# Reading a minibinder's interface with a DUF2202 protein

One arginine on a helix of the target, a DUF2202 domain-containing protein, meets acidic, aromatic and aliphatic side chains of a 93-residue minibinder all at once.

Target sequence: MMRVADAMAEALDDEYKAIATYESVLAAFGPVRPFVNIVEAERRHAGALLRLYERRGLTPPRDRWSGSVPAPASVKDACAAGVTAEVENAALYDRLLAAVSGDAEVARVFTNLRDASQQRHLPAFRRCLEGGGGPDAGPVRRGHGRRQGRRNGRGGTCLAH

Starting binder: MLKEVSKVYEVTEEMKELVIAYLLSALGKNAKVSGDTVTVKEGLNNLVLVFEDGTVRFTASSTENTEQTIEDYIDDMADMLKYAFLIELERRQ

In silico complex, binder last:
Amino acid sequence: MMRVADAMAEALDDEYKAIATYESVLAAFGPVRPFVNIVEAERRHAGALLRLYERRGLTPPRDRWSGSVPAPASVKDACAAGVTAEVENAALYDRLLAAVSGDAEVARVFTNLRDASQQRHLPAFRRCLEGGGGPDAGPVRRGHGRRQGRRNGRGGTCLAH
Amino acid sequence: MLKEVSKVYEVTEEMKELVIAYLLSALGKNAKVSGDTVTVKEGLNNLVLVFEDGTVRFTASSTENTEQTIEDYIDDMADMLKYAFLIELERRQ
């Protein structure tokens, strides 16, 4: 069984790889959706992992991916790669969650990251790939602000739930 | 055109304090606090959290994202804050 610290390192490395990949897409193609949105989520995920290191007085591994991931040939190829990466992310977290089952703090962070991947990122990349430029994909268009839609709802239960 | 999605969650006073502290720490200058309001600007989304009477309202808006993408952003942020709160509460016990 891998150690909890080894599992944390694998999770963080995967987040750094995702960030570097999406930054390369944005550098090559401009602020295209869904990459411009998802890269921010991945940065928050890396931050959550770094916070675990900080709380435990541990030194996190270095980011070995920044600036070293080539961009895919097209946005469509990038979205296909995104689907593959998020599908693989499920298997990664199944293994990592097994390794950290005795550590409730780490397991909660890993569960959050897996859920973001499977419930939000994977569907976003699939919409990009399959829709070929639908409303959630393609170049950013600068709009002039008129309020157009408002959607209200309860988020369910207590935020701590 | 500006699109906006809101979701409301129940919060305790203890959770409110931890959430605000976490947002300032994690988001740095992307987050600003004024009274019971936290404002966040990330990527193509603006987010405002308003704490009132045992609730927090997440209101996110964008001129560039669909309502689905904006809702996903709210859900991602809320889930992250929920886990941060639960982690801190357990450490204090």

That arginine is target R44. The binder's second helix runs past it, nearby binder loops meet target R33, V36 and N37, and the binder's first strand pairs with the target's tail. All structures and outcomes here are computed predictions, untested by experiment. Each candidate is built on and compared with the baseline, the best design so far.

## The second helix and neighbouring loops

With Y83->S, the binder likely ranks above the baseline. The tyrosine, on the second helix, rests against target R108 and N112, whereas serine only grazes them and V109. Binder D76 and M80 now reach target H45, and binder D79 meets target N112, suggesting that removing the ring lets the helix seat better. The swap is carried forward.

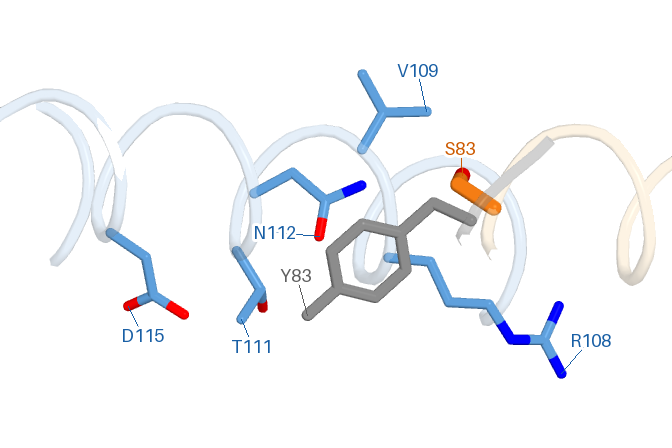
Y83->S near target R108, V109 and N112, with the old side chain gray, the new one orange and target residues blue. In every panel, a dashed line is a polar contact in that particular model; only those that persist from model to model count as bonds in the text.

The predicted interaction between the target and the G43->N variant is essentially unaffected. The loop glycine skims target E40, while asparagine leans on target V36 and hydrogen-bonds to E40 through its backbone. The binder shifts and gives up contacts elsewhere, perhaps cancelling the gain. The baseline stays.

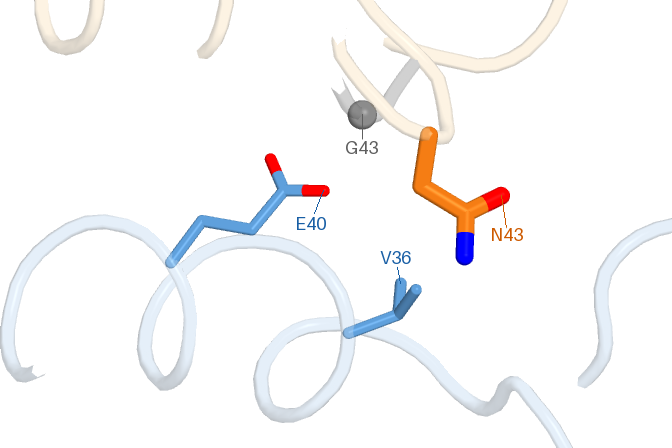
G43->N beside target V36 and E40.

Y73->E is worth a look, because it greatly impairs predicted binding. This second-helix tyrosine lies against target R44, which glutamate hardly reaches, and the binder shifts. An opposite charge does not guarantee a salt bridge, and the ring's broad surface probably serves better here. Tyrosine stays.

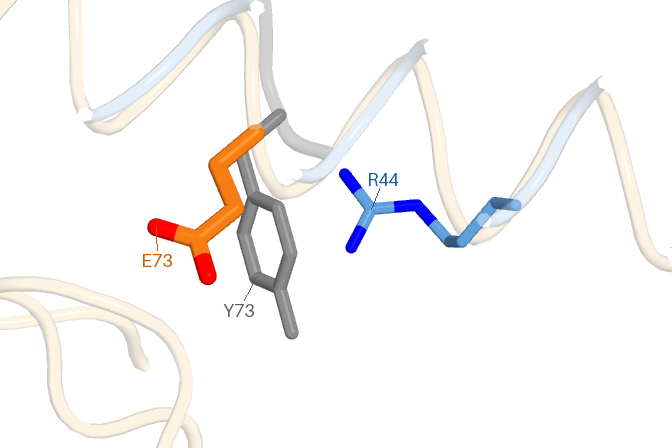
Y73->E beside target R44.

For this binder, E64->K severely hinders modelled binding. The loop glutamate touches target V140 and hydrogen-bonds to the backbone of target R141, while its own backbone bonds to target R33. Lysine holds no lasting contact, and binder N65 and T66 lose their hydrogen bonds too. A positive charge is plausibly unwelcome between these arginines, and the swap is dropped.

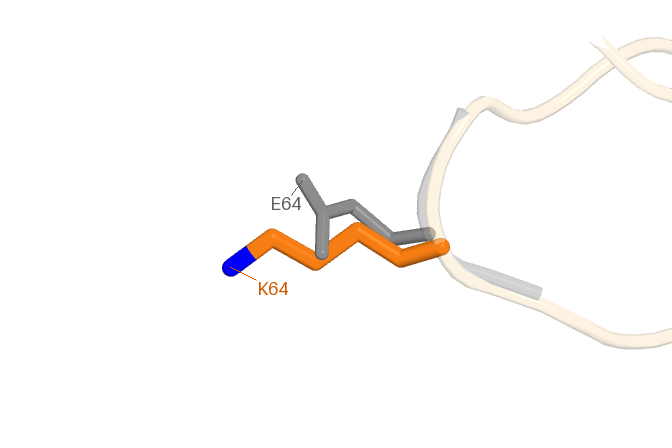
E64->K, with the old binder laid onto the new pose.

## The middle of the second helix

Our model suggests that L81->I enhances recognition of the target. Leucine has no stable target contact, and isoleucine merely brushes target L159, so direct contacts explain little. Neighbouring binder M80 regains its contact with target R44, which may reflect a subtle repacking of the helix. I81 joins S83 in the baseline.

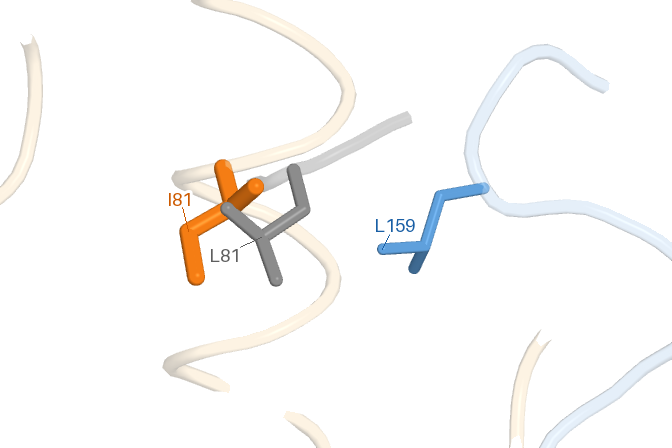
L81->I near target L159.

The M80->S variant is expected to lose affinity for the target. Methionine spans target R44, H45 and N112, but serine keeps only R44, and the binder shifts. Serine is probably too short to bridge these target helices, so the baseline retains methionine.

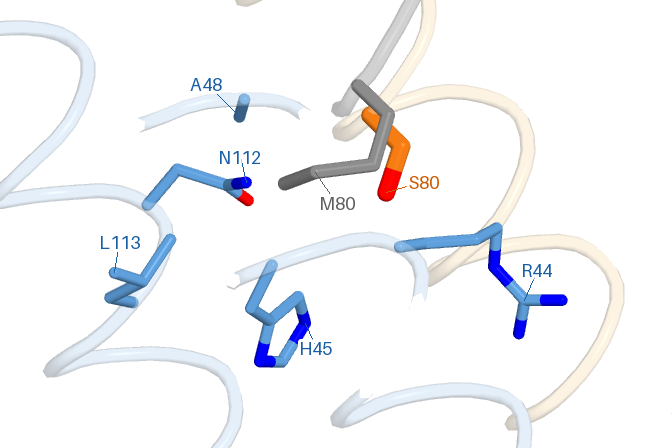
M80->S among target R44, H45, A48, N112 and L113.

## Around target R33 and N37

With T69->E, the binder likely ranks alongside the baseline. Threonine, early in the second helix, touches target N37 and hydrogen-bonds to target D136. Glutamate exchanges these contacts for a salt bridge with target R33. The trade appears even, and the candidate is set aside.

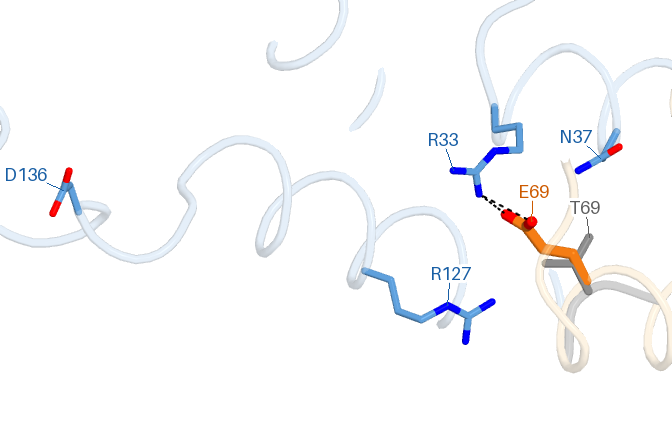
T69->E with target R33, N37, R127 and D136.

The modelled interaction between the target and the N45->Q variant is about unchanged. On the binder's fourth strand, either amide only grazes target N37, so the extra length seems to buy nothing. Binder E4 and S6 lose their bonds to target R150 and R151 without evident cost. Asparagine stays.

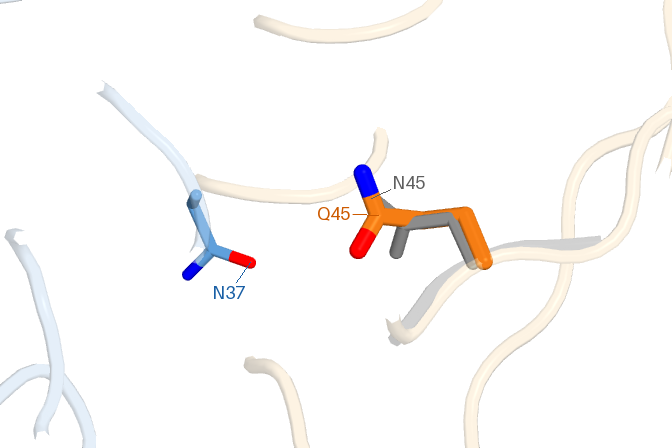
N45->Q beside target N37.

L44->N deserves a look, because it sharply weakens predicted binding. The loop leucine nestles against target V36 and V140. Asparagine gives up both for a backbone hydrogen bond to target E40, and binder E64 loses its hold as well. A polar amide is probably a poor partner for these hydrophobic valines, and leucine is kept.

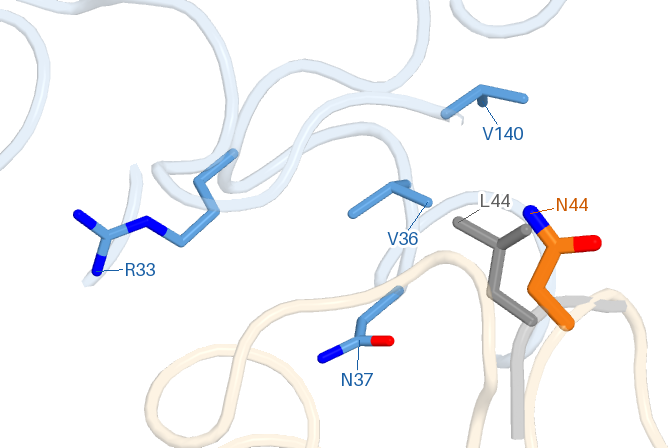
L44->N with target R33, V36, N37 and V140.

## The target's tail and the flanking loops

For this binder, E10->Y is predicted to be binding-neutral. Glutamate, on the first strand, pairs backbone to backbone with target T157 and L159 and touches C158. Tyrosine has no persistent contact in the shifted complex. Binder S83 gains contact with target R108 and V109, so either that compensates or the tail pairing contributes little. The baseline stands.

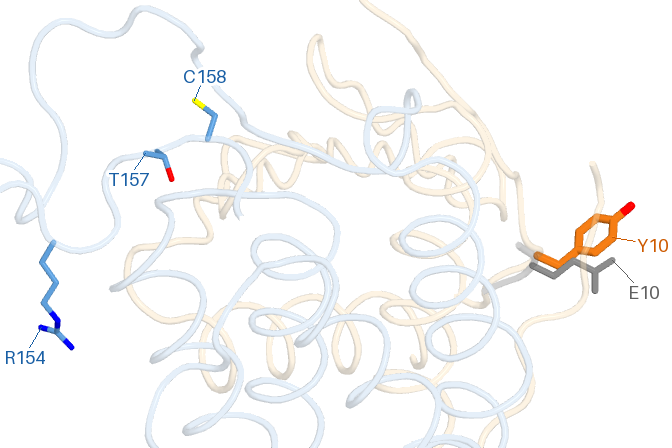
E10->Y near target R154, T157 and C158.

Our model suggests that V56->R, N65->L and E67->D together strongly hinder recognition of the target. Binder position 56, on the fifth strand, loses its faint contact with target L159. Loop position 65 trades a hydrogen bond to target N37 for contact with target R33, and the shorter acid at helix position 67 no longer reaches target R151. No single swap can be blamed, and none is kept.

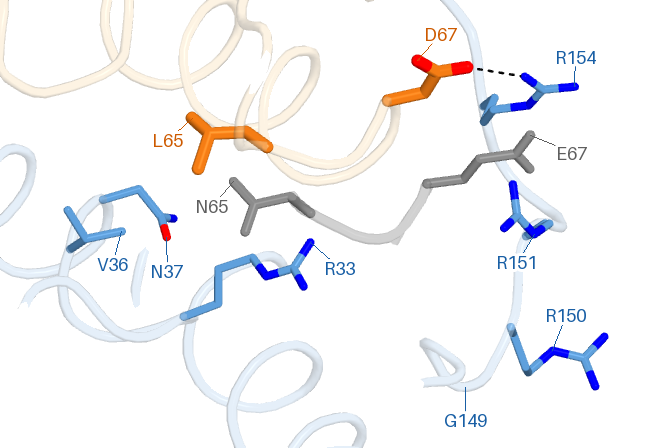
N65->L and E67->D with target residues including R33, N37 and R151.

The variant carrying E4->D, E64->I and F85->K is expected to lose a great deal of affinity. On the first strand, binder position 4 loses its salt bridge to target R150 and its backbone pairing with the tail. Binder I64 keeps the backbone bond to target R33, but its side chain cannot hydrogen-bond to target R141. On the second helix, lysine gives up phenylalanine's contact with target A160. Position 64 has already proved sensitive, but these effects cannot be separated. All are dropped.

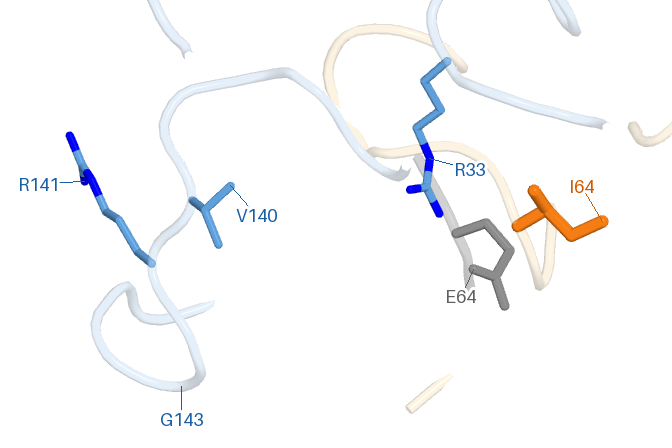
E64->I with target R33, V140, R141 and G143.

With V8->T, E10->Y and T69->E, the binder likely ranks level with the baseline. The first-strand positions lose their backbone bonds to target G155, T157 and L159, while binder E69 again forms a salt bridge with target R33. This adds to the impression that the tail pairing is dispensable. The baseline is unchanged.

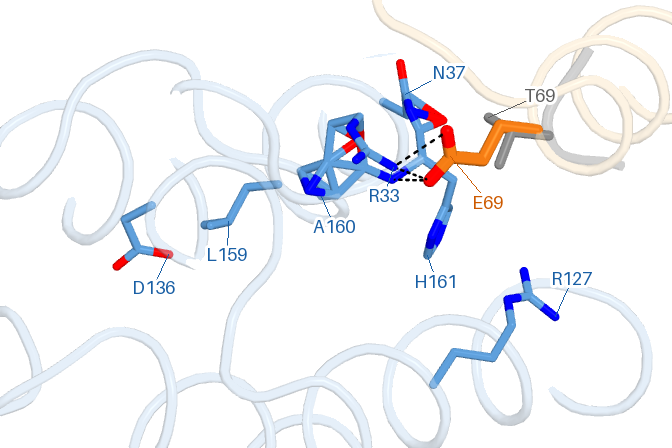
T69->E in this candidate, with target residues including R33, N37 and D136.

## Along the second helix

The predicted interaction between the target and the D79->H variant is much the same. Both residues touch target N112 and bond to it through their backbone, but histidine forfeits the salt bridge with target R120. Binder D76 also pairs with that arginine, which may explain the tolerance. Aspartate stays.

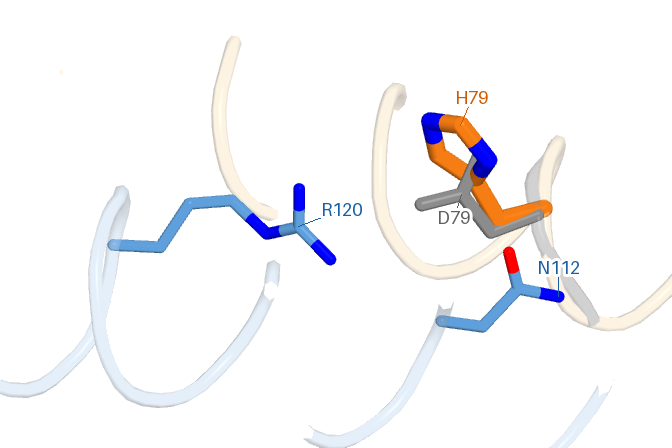
D79->H with target N112 and R120.

The combination of T69->E, M80->D and I87->N is worth a look, because it improves predicted binding. Binder E69 again leaves target N37 and D136 for a salt bridge with R33. Where methionine simply lay against target R44, H45 and N112, aspartate forms a salt bridge with the arginine and hydrogen bonds with the others, which serine did not achieve. Binder I87 touched target L52, R55 and E105, whereas asparagine hydrogen-bonds to target R108 and the backbone of E105.

Matching polar partners plausibly outweighs the contacts lost with target P135, V140 and R141. T69->E was neutral alone, which points toward the other swaps, although neither is tested in isolation. All three are carried forward.

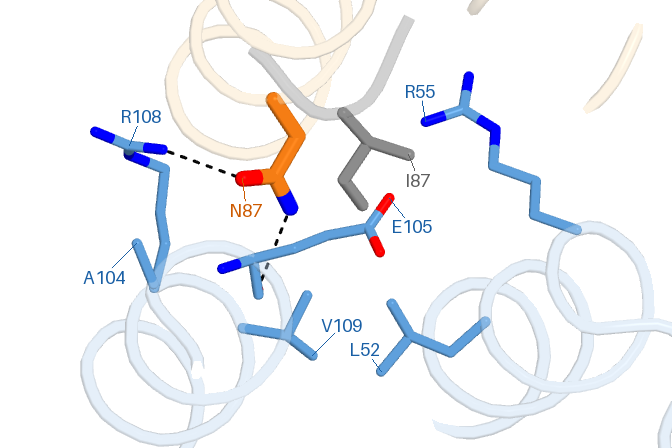
I87->N with target residues including L52, R55, E105 and R108.

## The whole interface

The best design carries T69->E, M80->D, L81->I, Y83->S and I87->N. It is predicted to rank far above the start, with a confidently modelled interface.

Final binder: MLKEVSKVYEVTEEMKELVIAYLLSALGKNAKVSGDTVTVKEGLNNLVLVFEDGTVRFTASSTENTEQEIEDYIDDMADDIKSAFLNELERRQ

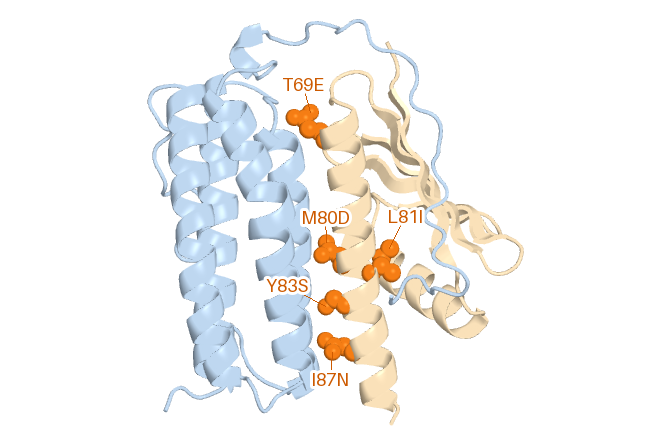
The final complex, with the target pale blue, the binder pale orange and side chains that differ from the start as orange spheres.

The predictions favor an acidic helix laid along the target's arginines. Binder E69 pairs with target R33, D72 with R127, D76 and D79 with R120, D80 with R44, E88 with R55, and E90 with R108. Not every pair is decisive, since gaining the bridge at 69 or losing it at 79 changes little. Binder position 80 appears to need a side chain that engages target R44, H45 and N112 together. The models also prefer isoleucine at binder position 81, a small residue at 83 and, at least in combination, a hydrogen-bonding amide at 87.

Elsewhere on the binder, they favor hydrophobic L44 against target V36, and keeping Y73 and E64, although those last residues hold no steady target contact in the final model. Pairing between the first strand and the target's tail looks more negotiable. The changes they argue against are a polar amide at binder position 44, a positive charge at 64, an acid replacing the ring at 73, and a side chain as short as serine at 80.